Client: My target is a pentatricopeptide repeat-containing protein from rosids, possibly a single domain: MMESGHFPDAVTYTSLMNGMCREGDALGALAMLGEMEAKGCSPNSCTYNTLLHGLCKGRLLDKAIEFYLMMKVSGIKLETASYATMLRALCREGRVAEAYEVFDYAVGSKSLTDVDAYSTLESTLKWLKRAREQGLAV
My starting minibinder is: SKKEILLNKLIVSILLLEIVRKRMNEFFKSEDYNSEESKELKKRYENLEKEIIEEIQKILKDLEEVAKEEEEQ
Where do they meet?

Consultant: Two binder helices lie against a mostly helical target surface, where V96, Y100, F103, Y118, L121, L125 and L128 are bordered by charged D104, D114, K129 and R132. All structures and outcomes here come from prediction, with nothing measured.

Client: Does N8W in the binder improve complementarity?

Consultant: Yes, predicted binding improves. N8 only grazes the target, whereas the large tryptophan ring rests against target C91, R92, W127, L128 and V138 and hydrogen-bonds to C91's backbone. This mutant becomes the working design.

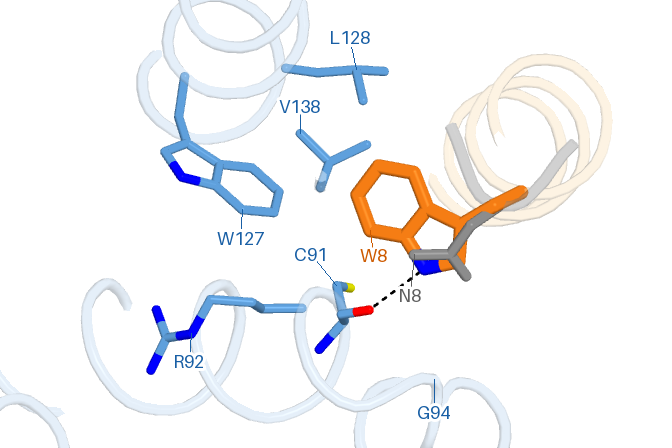
N8W beside target C91, R92, W127 and V138, with the old side chain gray, the new orange and the target blue. Throughout, dashed lines are the polar contacts of just the one model drawn; the text follows the consensus of the predictions, so the two can differ.

Client: Is V12I/L15Y going to bind worse?

Consultant: Yes, worse in the prediction. I12 keeps valine's contacts with target C91 and L128, but Y15 loses leucine's contact with target Y100, and binder W8 loses its hydrogen bond. Either larger side chain may crowd the interface.

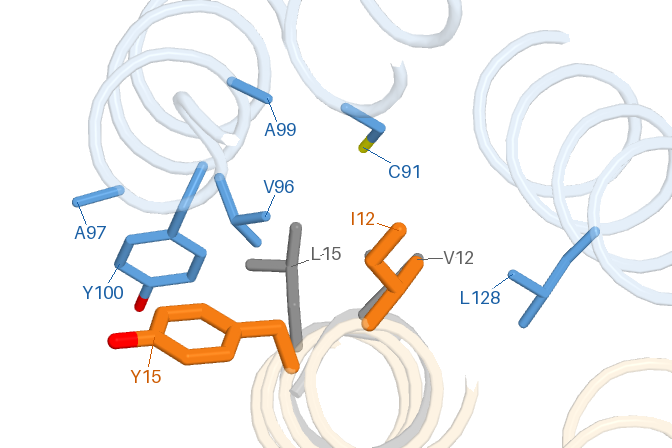
V12I/L15Y with target C91, V96, Y100 and L128.

Client: Would K9Q/I19L strengthen the grip?

Consultant: Yes, the modelled grip strengthens. Q9 still lies against target L128 and R132, without lysine's positive charge beside that arginine. L19 keeps isoleucine's partners, target Y100, F103 and L121. Relieved repulsion is plausible, though neither swap is isolated. Both join the working design.

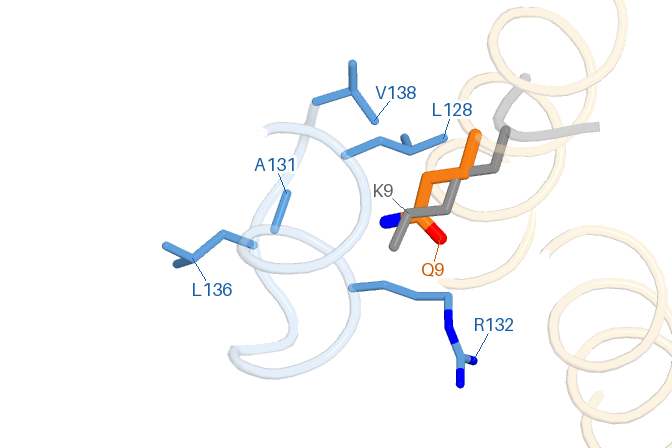
K9Q with target L128, A131 and R132.

Client: Does R44N/E55N show enhanced affinity over the working design?

Consultant: No, predicted affinity is comparable. N44 touches target Y118 as arginine did. N55 trades contact with target K129 and a salt bridge to R132 for contact with L125, suggesting that bridge is dispensable. Neither swap is kept.

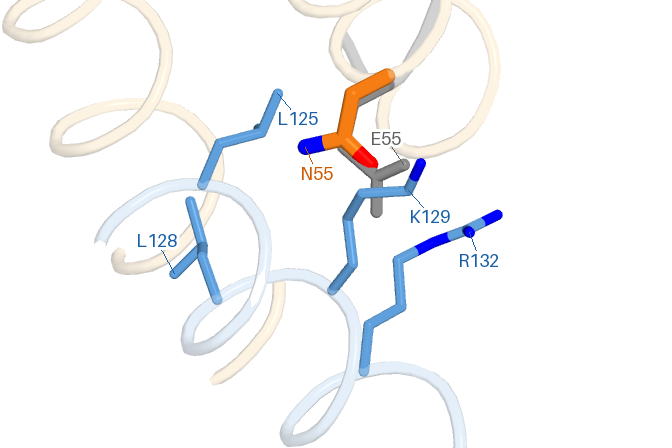
E55N with target L125, K129 and R132.

Client: What's your best estimate for L15G/L48A?

Consultant: Binding weakens greatly, by this estimate, and no reliable complex emerges. L15 covers target V96 and Y100, while L48 covers Y118, L121 and E122. Shrinking both probably removes important hydrophobic packing, and glycine may also loosen the helix.

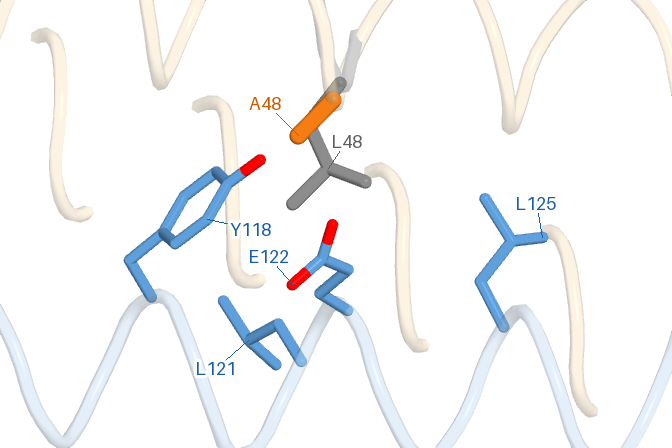
L48A overlaid on the earlier pose, with target Y118, L121 and E122.

Client: Does Q9W enhance binding?

Consultant: No, computed binding is essentially unaltered. Tryptophan keeps glutamine's contacts with target L128 and R132 and adds A131, G135 and L136, with no evident benefit. Q9 stays.

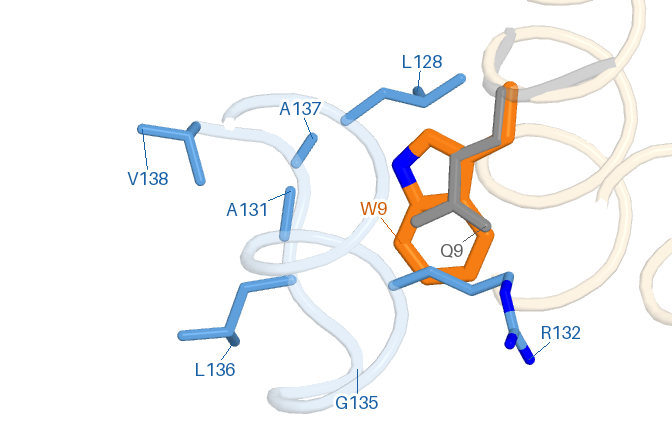
Q9W with target L128, A131, R132 and L136.

Client: Does Q9M improve the fit?

Consultant: No, predicted binding is about unchanged, so Q9 stays again. Methionine adds target A131 to the same partners. This position seems to accept neutral side chains of quite different shapes.

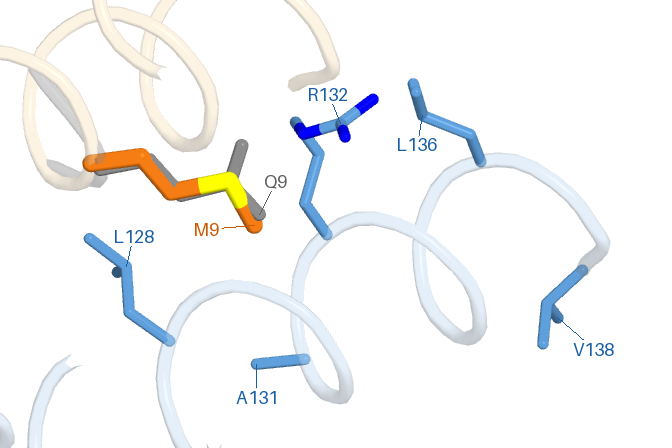
Q9M with target L128, A131 and R132.

Client: Will E18I/R44E bind worse?

Consultant: Yes, far worse in the model, which cannot place the binder with confidence. E18 only brushes target Y100, and R44 rests on target Y118, where asparagine is tolerated. Charge reversal might matter, but these contacts don't explain the loss.

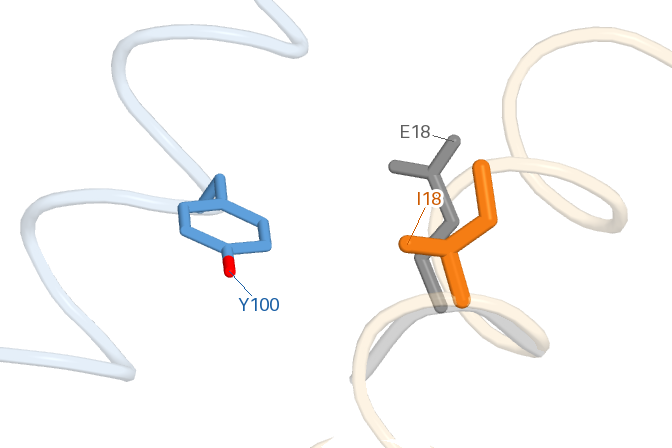
E18I overlaid on the earlier pose, with target Y100.

Client: Would L16Q/Y33N tighten the grip?

Consultant: No, the predicted grip is much weaker, with no dependable docking. L16 nestles against target T124 and L125, while loop residue Y33 has no steady target partner in the working design. Burying a polar amide at 16 is the likelier problem, though the pair leaves that open.

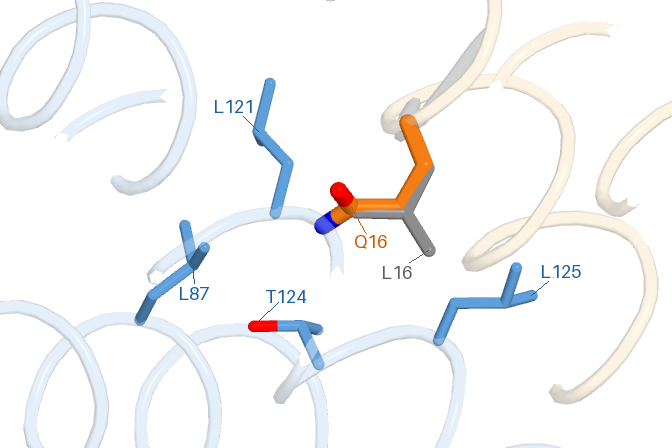
L16Q overlaid on the earlier pose, with target L121, T124 and L125.

Client: Does L19S/K58Y raise affinity?

Consultant: No, computed affinity is sharply diminished. S19 keeps target F103 but loses Y100 and L121. Y58 leans on target R132, which lysine scarcely reached. Small, polar serine probably leaves the hydrophobic patch underfilled.

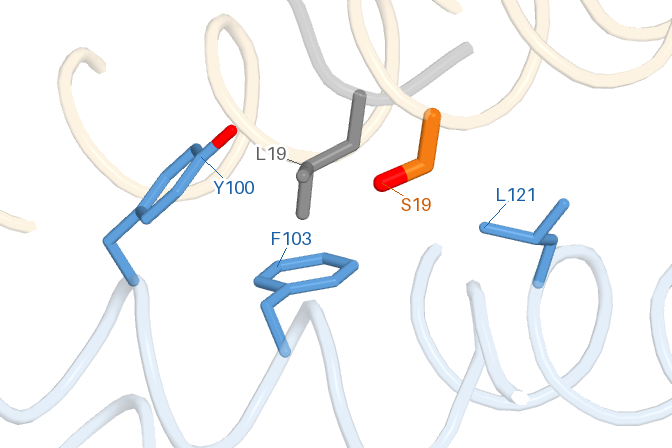
L19S with target Y100, F103 and L121.

Client: Would you estimate that E18K/E51F strengthens, weakens or preserves binding?

Consultant: Preserves it, by this estimate. Old and new side chains alike only skim the target, at Y100 for position 18 and around L125 for 51. Both positions look peripheral, and the working design stands.

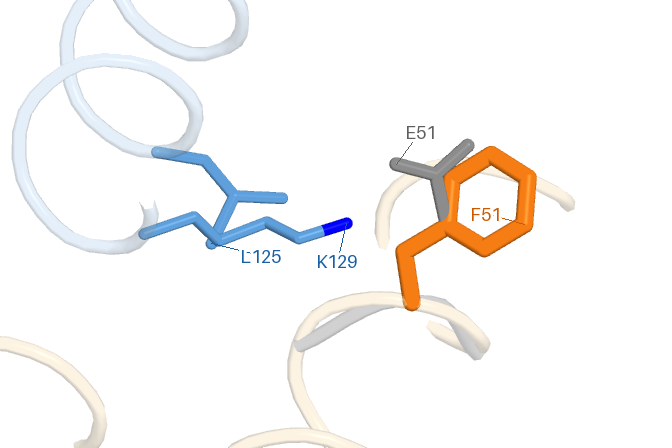
E51F with target L125 and K129.

Client: Does W8Q/I11E enhance binding?

Consultant: Yes, it enhances predicted binding. In the working design, W8 now only grazes target R92. Q8 hydrogen-bonds to the backbones of target R92 and V138, and binder Q9 gains a bond to L136's backbone. E11 touches target V96 as isoleucine did. An amide may suit these accessible backbone groups, but the swaps share the credit. Both are carried forward.

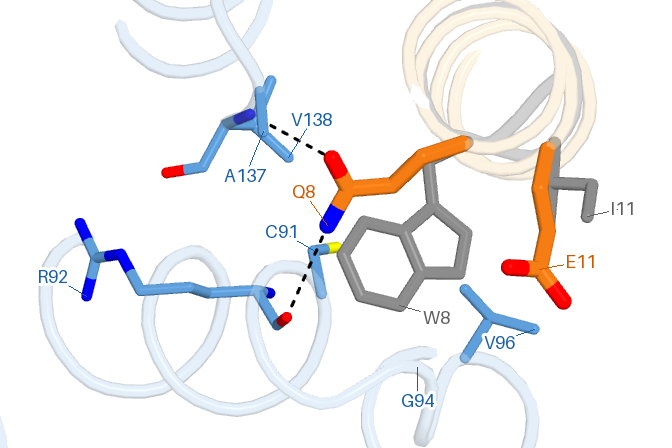
W8Q/I11E with target R92, V96 and V138.

Client: Does E11R improve complementarity?

Consultant: No, modelled binding worsens. Arginine gives up glutamate's contact with target V96 and finds no steady replacement, while binder Q8 loses its bond to R92. Positive charge may be unwelcome near that target arginine.

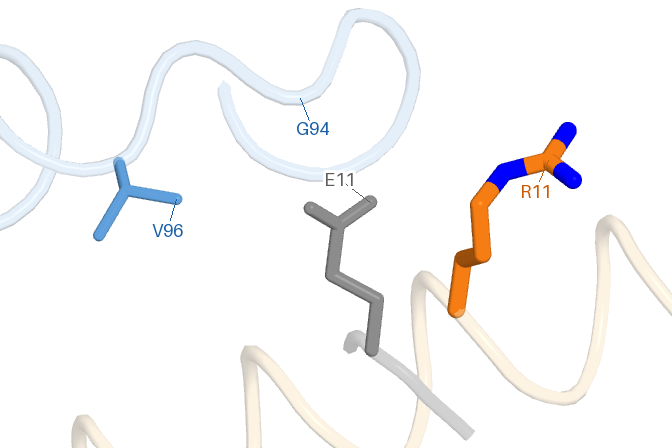
E11R with target G94 and V96.

Client: Is R23Y/Y45V going to bind worse?

Consultant: Yes, far worse by prediction. Y23 keeps target F103 and V107, adds A117 and L121, and exchanges the salt bridge with D114 for a backbone hydrogen bond. V45 hardly reaches target Y118, losing tyrosine's packing and its bonds to the D114 and Y118 backbones. Either loss could be responsible.

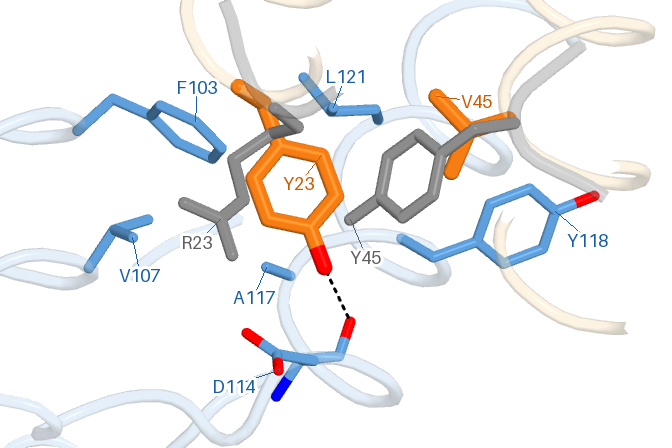
R23Y/Y45V with target F103, D114 and Y118.

Client: Would L19Y/R44V strengthen the grip?

Consultant: No, the computed grip weakens severely, leaving no trustworthy pose. Tyrosine may be too bulky for leucine's place among target Y100, F103 and L121. Valine, a poorer helix former, also replaces the arginine on target Y118, so the cause is uncertain.

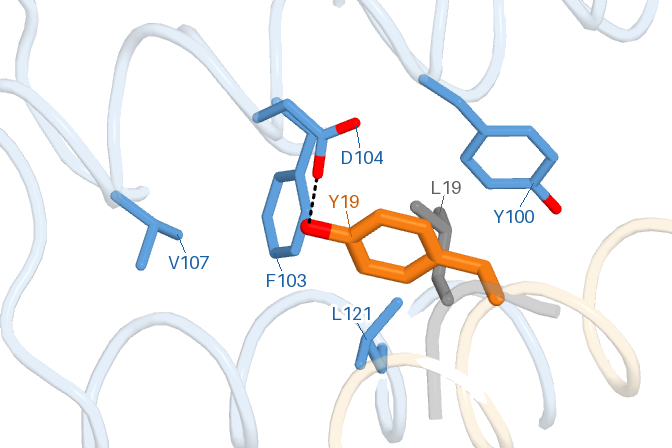
L19Y overlaid on the earlier pose, with target Y100, F103 and L121.

Client: Does L16Y show enhanced affinity?

Consultant: No, predicted affinity is greatly diminished. Tyrosine keeps target T124 and L125, adds L121 and L128, and hydrogen-bonds to L121's backbone. Yet binder I5, Q8 and Q9 lose contacts, suggesting the ring shifts the helix. Touching more of the target need not mean fitting better.

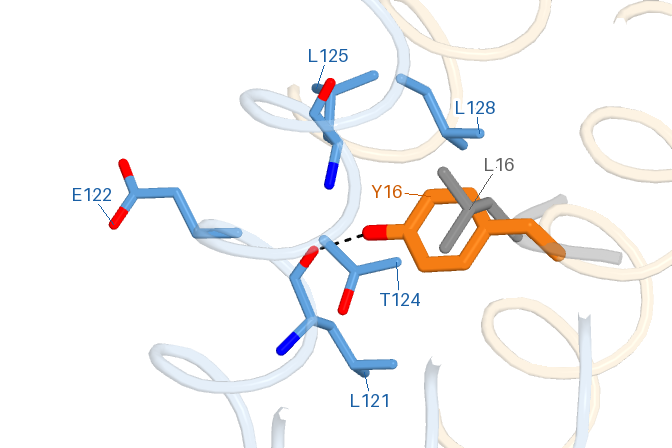
L16Y with target L121, T124, L125 and L128, the old binder overlaid on the new pose.

Client: What's your estimate for S13W/V20Q?

Consultant: Much weaker binding, by this estimate, with no convincing complex. S13 just brushes target L128, and V20 target L121. Such slight contacts don't explain it, though tryptophan may lack room or glutamine may disturb the binder's own packing.

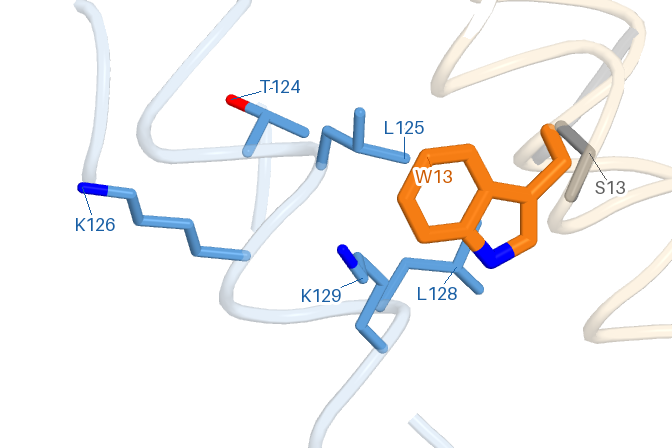
S13W overlaid on the earlier pose, with target L125, L128 and K129.

Client: Does L48D enhance binding?

Consultant: No, it drastically reduces predicted binding, and the binder finds no reliable position. Leucine sits against target Y118, L121 and E122. Aspartate would presumably bury a charge there, next to an acidic residue.

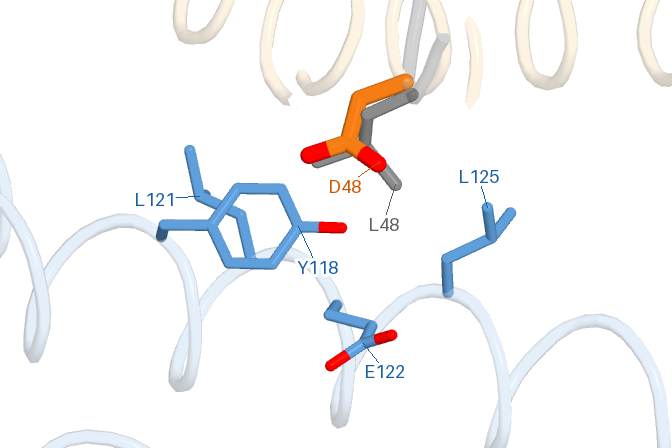
L48D overlaid on the earlier pose, with target Y118, L121 and E122.

Client: Which design comes out best?

Consultant: The one carrying N8Q/K9Q/I11E/I19L, predicted to bind far better than the start, with a confidently modelled interface: SKKEILLQQLEVSILLLELVRKRMNEFFKSEDYNSEESKELKKRYENLEKEIIEEIQKILKDLEEVAKEEEEQ

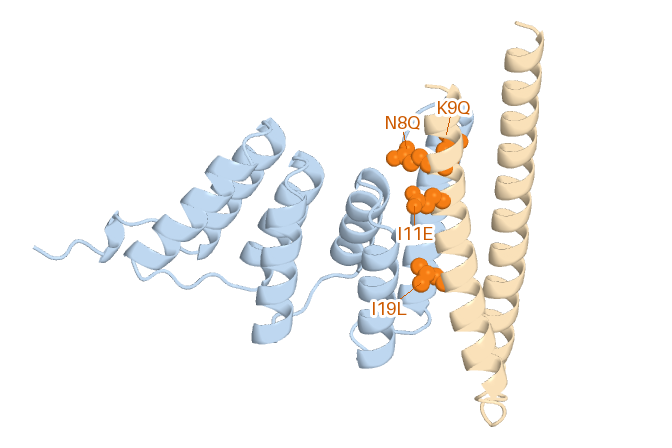
The final complex, with the target pale blue, the binder pale orange and the changed side chains as orange spheres.

Client: What does this target want from a binder?

Consultant: The predictions favor a center of medium-sized aliphatic side chains: binder V12 on target C91 and L128, L15 on V96 and Y100, L16 on T124 and L125, L19 among Y100, F103 and L121, and L48 on Y118 and L121. The evidence is cleanest for 16 and 48, where single swaps are very costly.

Around that center, they favor glutamine at 8 to bond with target backbone, a neutral residue at 9 beside target R132, and glutamate over arginine at 11. They also support keeping R23 and Y45, which hold target D114 and Y118, though these change only as a pair. Binder positions 51 and 55 look more forgiving.

They argue against shrinking the central leucines, making them polar or charged, or replacing them with tyrosine, even where the ring adds contacts.